# Replacements in an antibody Fv against UPF0235 protein H2057_03165

The target was the bacterial UPF0235 protein H2057_03165.

Target sequence: MSRRKLQHNLWEELGYPKTIHVRVTPKASRNEICLDTLETGDKRLRVYVTTVPEDGKANKAVLALIAKTLSLSKSSLKIIQGETTRDKVIAINALPPQKQNLTAS

Starting Fv, with each chain numbered sequentially: VH: QVQLVQSGAEVRKPGASVTVSCKTSGYTFTNDGIVWVRQAPGQGLEWMGVIRLKSGETYFAQKFKGRVTLTRDTSTSTVFMELSSLRSDDTAIYYCARALRAFPNYPDEYAIVFWGQGTLVTVSS VL: DIVMTQSPLSLPVTPGEAASISCRSSQSVKDKFGVNLLDWYLQKPGQSPQLLIYLALMRFTGVPHRFSGSGSGTEFTLKISRVEAEDVGVYYCMQSLKPTTFGQGTKVEIK

Predicted structure:
Amino acid sequence: MSRRKLQHNLWEELGYPKTIHVRVTPKASRNEICLDTLETGDKRLRVYVTTVPEDGKANKAVLALIAKTLSLSKSSLKIIQGETTRDKVIAINALPPQKQNLTAS
Amino acid sequence: QVQLVQSGAEVRKPGASVTVSCKTSGYTFTNDGIVWVRQAPGQGLEWMGVIRLKSGETYFAQKFKGRVTLTRDTSTSTVFMELSSLRSDDTAIYYCARALRAFPNYPDEYAIVFWGQGTLVTVSS
Amino acid sequence: DIVMTQSPLSLPVTPGEAASISCRSSQSVKDKFGVNLLDWYLQKPGQSPQLLIYLALMRFTGVPHRFSGSGSGTEFTLKISRVEAEDVGVYYCMQSLKPTTFGQGTKVEIK
Repeated sequence: MSRRKLQHNLWEELGYPKTIHVRVTPKASRNEICLDTLETGDKRLRVYVTTVPEDGKANKAVLALIAKTLSLSKSSLKIIQGETTRDKVIAINALPPQKQNLTAS
Repeated sequence: QVQLVQSGAEVRKPGASVTVSCKTSGYTFTNDGIVWVRQAPGQGLEWMGVIRLKSGETYFAQKFKGRVTLTRDTSTSTVFMELSSLRSDDTAIYYCARALRAFPNYPDEYAIVFWGQGTLVTVSS
Repeated sequence: DIVMTQSPLSLPVTPGEAASISCRSSQSVKDKFGVNLLDWYLQKPGQSPQLLIYLALMRFTGVPHRFSGSGSGTEFTLKISRVEAEDVGVYYCMQSLKPTTFGQGTKVEIK
């Protein structure tokens, strides 16, 4: 397992995925997101939240931290798998940013 | 503004080959998949295969293995689909479309977001 | 291959009515994480297909809220709460648990 510190524009760095896989660690010393690479080569985010693991509290903190880190609204995020587990799949219902053109169209 | 613009209509005889191009614009070129789907007249959609723009990796439906070749030119952001050994039942509109990846993801793509305008290929004797 | 079966194949509707389209797969379309790899597309007359719903439940950006998806595993439903004239066309479900396959389509038209 390897981790590295996140660069700005994380959603772009990941290739603007429509879903992300996260591993949550509640009751952490600080709120933090790291990029994991698993032994299979698959990538996921490791999400640390200071919040206790009580019904919905950790999930709210996880979604808030992801939204802030990816510069997305919380309403664009939905847990679609793993509502009650540490391994979660989160859908992102947002379009990638578009490059501004000088001419309309 | 994401666009996929395909080359124009083609007419071929049975046994020939055809190449359809698909030029992408509006995004930074990434390793997202470009999917190919066809639709025979009055028929439904049929998935043919996918090519990843950055790596060039491909995957095909079993029906088309051996007859379809997908290539890309990263300098022009263009993907090419060649179908060989054409038969009359290959007459169809051929679409390219851009799929976005899940993270982590499978090589095959879901959520096909942007579609080209379609290219009619007519195969007749 | 996973066979996708839609019903009905033809669906005449009156504007303002609800519509419901069923999609059944010959085997589960869940990936190893339990995510349903099931999309819904609309092809309006004379147009390229467009994405409506992805991962069974997720309404794509810009798609009107009258469209909703439900289901899991092998059985899925697309609902249109109040059909409008612009909703006519052919609706396809698609699974992308390899290899990718489409349903045969459901033609929605105004009667």

Nothing was measured in a laboratory: the structures were predicted, and every effect was judged from the computed interface.

Round 1. We begin with heavy L100Q, in CDR-H3. The leucine lay against target K18 and P96, and its backbone made a hydrogen bond to K18. The replacement ranked about the same as the start, which remained the running best. Glutamine kept only the packing against K18, suggesting that the leucine's other contacts counted for little.

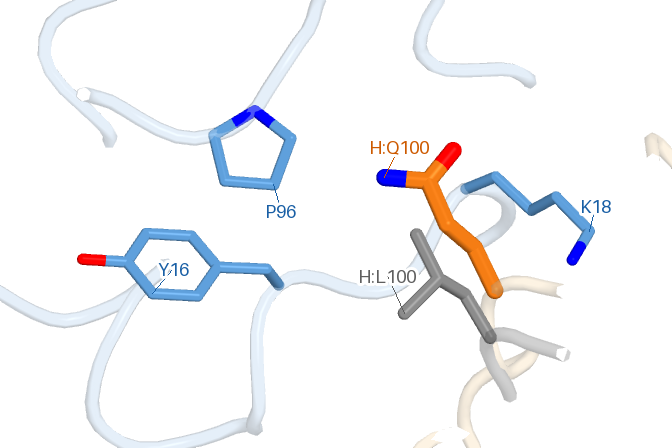
Heavy L100Q, with the old side chain in gray, the new one in orange, and target Y16, K18 and P96 in blue. These views use one predicted model apiece and draw its polar contacts as dashes; only those that persist from model to model count as bonds in the text.

Round 2. Further along that loop, heavy D108L replaced an aspartate that had no lasting contact with the target. This design was predicted to bind better and became the running best. Leucine made no lasting contact either, so the contacts do not explain the gain. An indirect effect on the loop's shape or charge is possible.

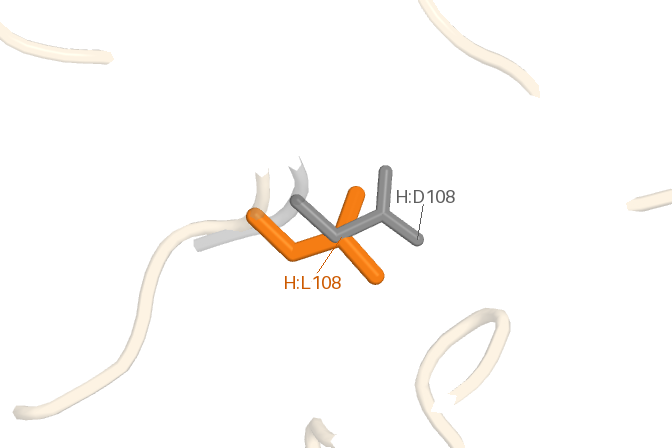
Heavy D108L, with no target residue near enough to draw.

Round 3. In CDR-H1, heavy Y27W enlarged an aromatic residue that only grazed target K99. Predicted binding was essentially unchanged, and the tyrosine stayed. Tryptophan rested on target P96 while heavy T28 settled against K99, but this extra packing apparently added little.

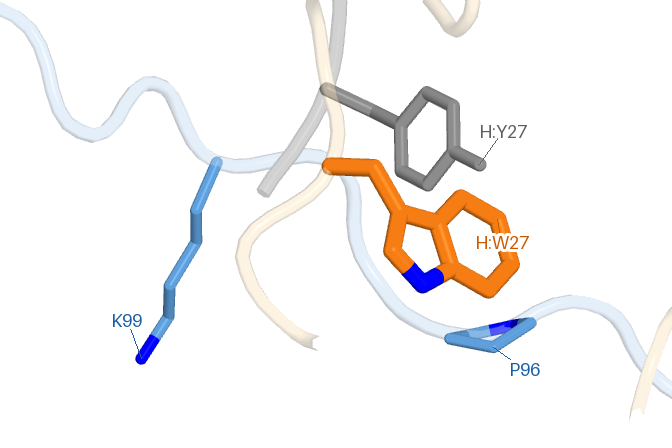
Heavy Y27W beside target P96 and K99.

Round 4. Light F60K put a lysine in CDR-L2, where phenylalanine had leaned on target L95. The replacement was predicted to destabilize the complex severely and was dropped. The binder could not be placed reliably, so there were no new contacts to interpret. Plausibly, a flexible, charged side chain was a poor substitute for a nonpolar ring beside that leucine.

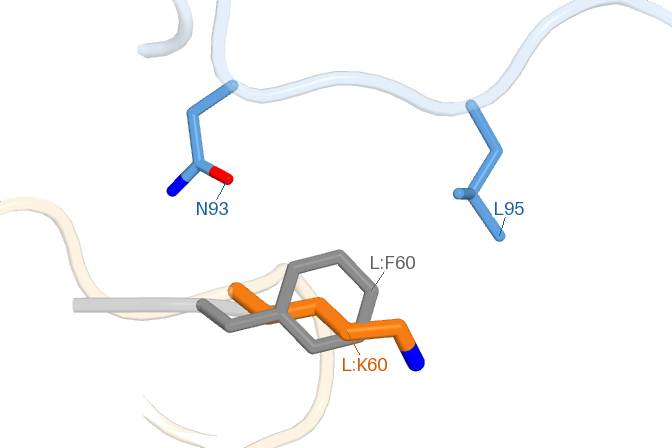
Light F60K with target N93 and L95.

Round 5. Back in CDR-H1, heavy G26E changed a glycine that just brushed target K99. The variant ranked worse than the running best and was set aside. Glutamate also only brushed K99, forming no salt bridge despite the opposite charges. The contacts leave the loss unexplained, though the loop may have needed glycine's backbone freedom.

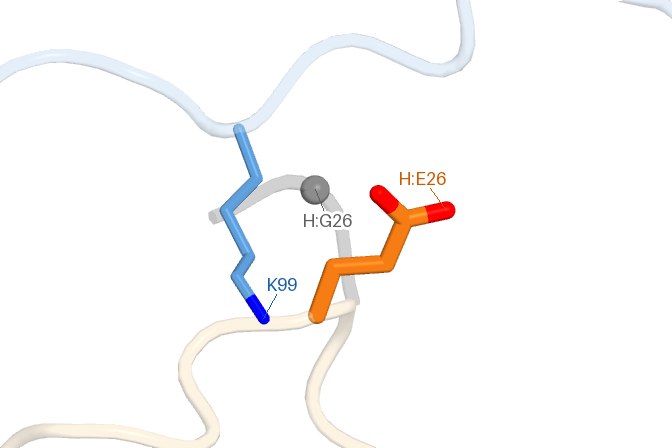
Heavy G26E near target K99, with the old binder laid onto the new pose.

Round 6. Heavy F103G removed a CDR-H3 ring that touched target L14, P17, I20, H21, K43 and R44. Expected affinity hardly moved, and the running best stood. Glycine only skimmed target P17 and T19, but neighboring heavy A102 gained backbone hydrogen bonds with target K18 and T19. Those bonds may have compensated for the lost packing.

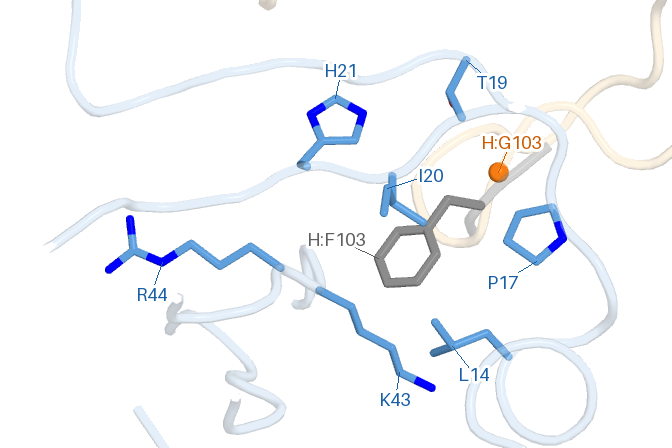
Heavy F103G among target L14, P17, T19, I20, H21, K43 and R44.

Round 7. Next door, heavy A102V enlarged an alanine that made glancing contact with target P17 and T19. The replacement was expected to enhance affinity and was carried forward. Valine packed against T19, and its backbone formed hydrogen bonds with target K18 and T19. Heavy R101 gained contact with P17, while heavy F103 left target L14, P17 and I20 for T19 and V89. Valine favors an extended backbone, so it may have supported the pairing seen in round 6 without sacrificing the adjacent ring.

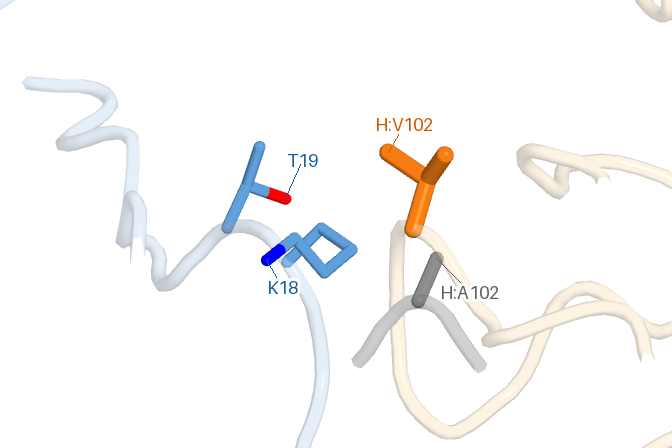
Heavy A102V alongside target K18 and T19.

Round 8. Two CDR-H3 replacements came together, heavy L100Y and heavy A111V. The leucine lay against target K18, and the alanine had no persistent contact. The pair was predicted to boost binding greatly, giving a new running best. Tyrosine reached across target K18, L95 and P96, while valine just grazed K18. Heavy P104 gained packing against target K43, and light F33 lost its contact with target H21. A broad ring could suit the nonpolar surface formed by leucine, proline and the lysine's carbon chain, but neither replacement was tried alone, so the credit belongs to the pair.

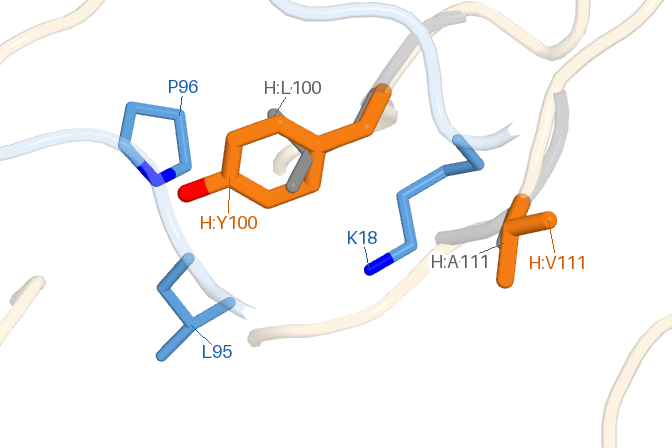
Heavy L100Y and heavy A111V with target K18, L95 and P96.

Round 9. Heavy P104A replaced a CDR-H3 proline nestled against target L14, P17 and K43. It ranked level with the running best and was not kept. Alanine retained only the contact with L14, so neither proline's rigidity nor its wider packing seemed essential.

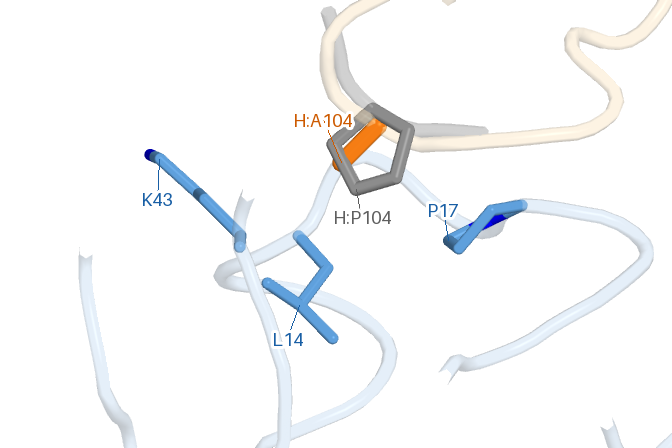
Heavy P104A next to target L14, P17 and K43.

Round 10. Heavy V102W exchanged the valine that packed against target T19 and paired with the backbone of target K18 and T19. This replacement was expected to reduce affinity sharply, so valine stayed. Tryptophan preserved the hydrogen bonds and touched both residues. Elsewhere, however, packing disappeared between heavy P104 and target K43, heavy Y106 and target D42, and light Y54 and target K18. The bulky ring probably displaced its neighbors while keeping its own contacts.

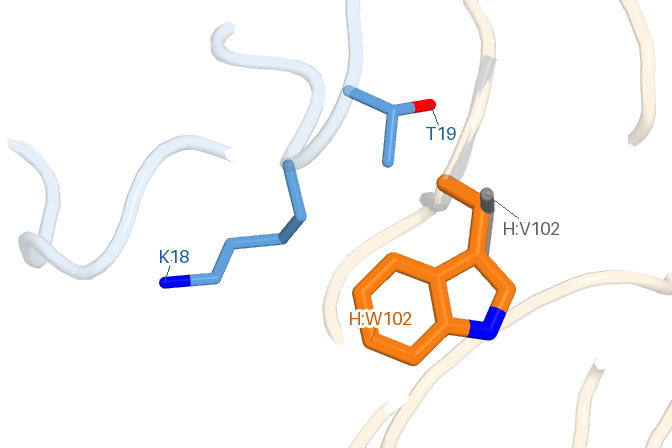
Heavy V102W alongside target K18 and T19.

Round 11. This round combined heavy N31H, in CDR-H1, with heavy P104A. The asparagine had no stable target contact, while the proline touched target L14, P17 and K43. The complex was predicted to be about as stable as before, and neither replacement was adopted. Histidine met target G15, and alanine again kept only L14. Heavy T28 also picked up target K99, and light F33 regained target H21. Since P104A alone had been neutral, histidine apparently offered little.

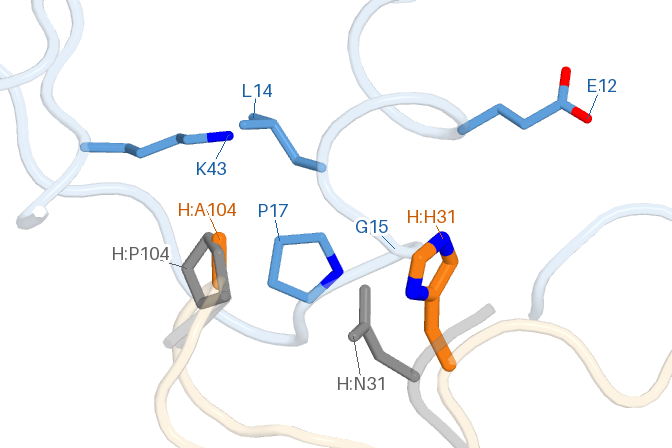
Heavy N31H and heavy P104A with target E12, L14, G15, P17 and K43.

Round 12. In CDR-L1, light F33L replaced a ring that rested against target D42. The variant was predicted to bind about equally well, leaving the running best in place. Leucine lay against target H21 and V89 instead, perhaps trading one patch of packing for another of similar value.

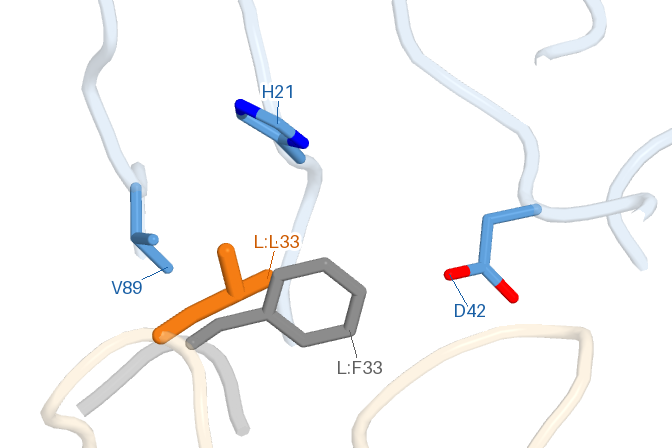
Light F33L near target H21, D42 and V89.

Round 13. Light L57E introduced an acid in CDR-L2, where leucine lay along target K78. No real change in affinity was expected, and leucine was retained. Glutamate formed a salt bridge with K78, light F33 regained target H21, and heavy Q1 lost its backbone hydrogen bond to target Q98. Lysine offers both a nonpolar stem and a charged tip, which may explain why either partner served.

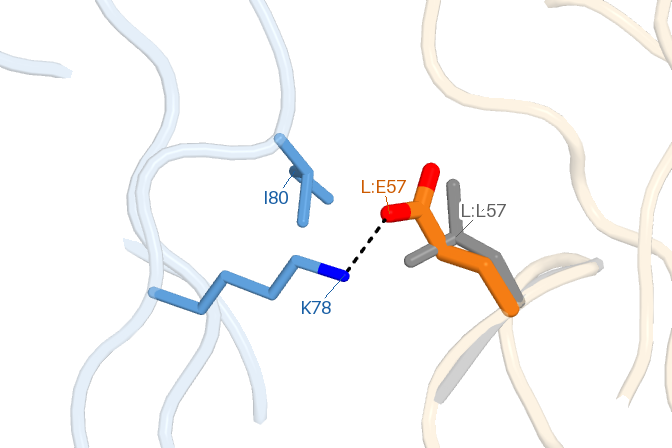
Light L57E beside target K78 and I80.

Round 14. Heavy Y100D replaced the tyrosine spanning target K18, L95 and P96. The design ranked about the same, so the running best kept its tyrosine. Aspartate packed against K18 and formed a salt bridge with it. Light F33 regained target H21, while heavy P104 lost its packing against target K43, as did light Y54 against K18. Charge pairing may have made up for the ring, or heavy V111 may have supplied much of the gain in round 8. Either way, an aromatic residue was not required here.

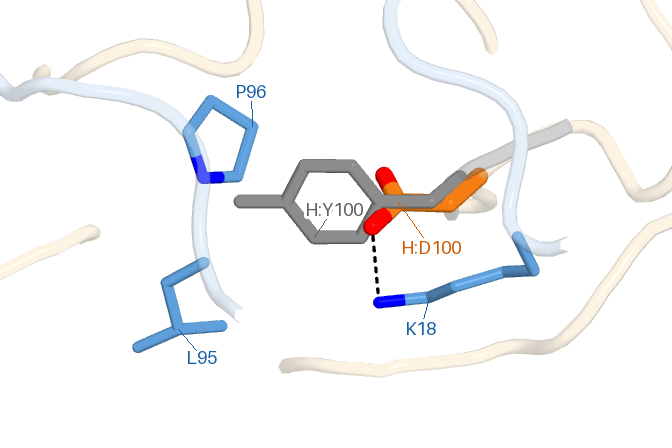
Heavy Y100D with target K18, L95 and P96.

Round 15. Heavy V113F, in CDR-H3, was paired with light Y54K, in the framework. The valine scarcely reached target L95, while the tyrosine lay against target K18 and N93 and hydrogen-bonded to N93. Together the replacements were predicted to diminish binding greatly, and both were discarded. No trustworthy arrangement of the complex emerged. Losing the tyrosine and placing a positive charge near K18 was a plausible cause, but so was crowding by phenylalanine, and this round could not separate them.

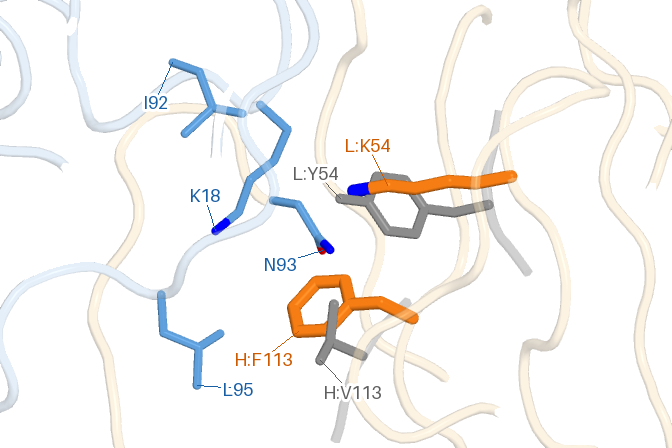
Heavy V113F and light Y54K with target K18, I92, N93 and L95.

The overall best was the design from round 8, carrying heavy L100Y, A102V, D108L and A111V, all in CDR-H3. It ranked far better than the start, and its interface was predicted with confidence.

Final sequence: VH: QVQLVQSGAEVRKPGASVTVSCKTSGYTFTNDGIVWVRQAPGQGLEWMGVIRLKSGETYFAQKFKGRVTLTRDTSTSTVFMELSSLRSDDTAIYYCARAYRVFPNYPLEYVIVFWGQGTLVTVSS VL: DIVMTQSPLSLPVTPGEAASISCRSSQSVKDKFGVNLLDWYLQKPGQSPQLLIYLALMRFTGVPHRFSGSGSGTEFTLKISRVEAEDVGVYYCMQSLKPTTFGQGTKVEIK

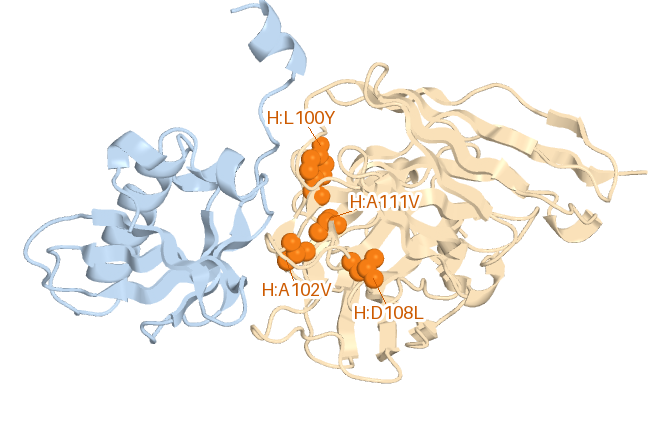
The whole final complex, with the target in pale blue, the binder in pale orange and side chains that differ from the start as orange spheres.

So what did this target want from a binder? The predictions favored a CDR-H3 whose backbone paired with target K18 and T19 through heavy R101 and V102, with a compact, branched side chain at heavy 102. They also favored leucine over aspartate at heavy 108, and heavy Y100 together with V111, although aspartate served about as well at heavy 100. On the light chain, they supported keeping the aromatic F60 and, less certainly, Y54 beside target K18 and N93. Light K32 formed a salt bridge with target D42, and light V35 and M58 packed against the target's strands, but those positions were never varied.

Heavy 27, 31, 103 and 104 and light 33 and 57 tolerated the replacements tried, and new contacts there brought no predicted gain. The choices to avoid, by these predictions, were tryptophan's bulk at heavy 102, lysine at light 60, glutamate in place of heavy G26, and the combination of heavy V113F with light Y54K.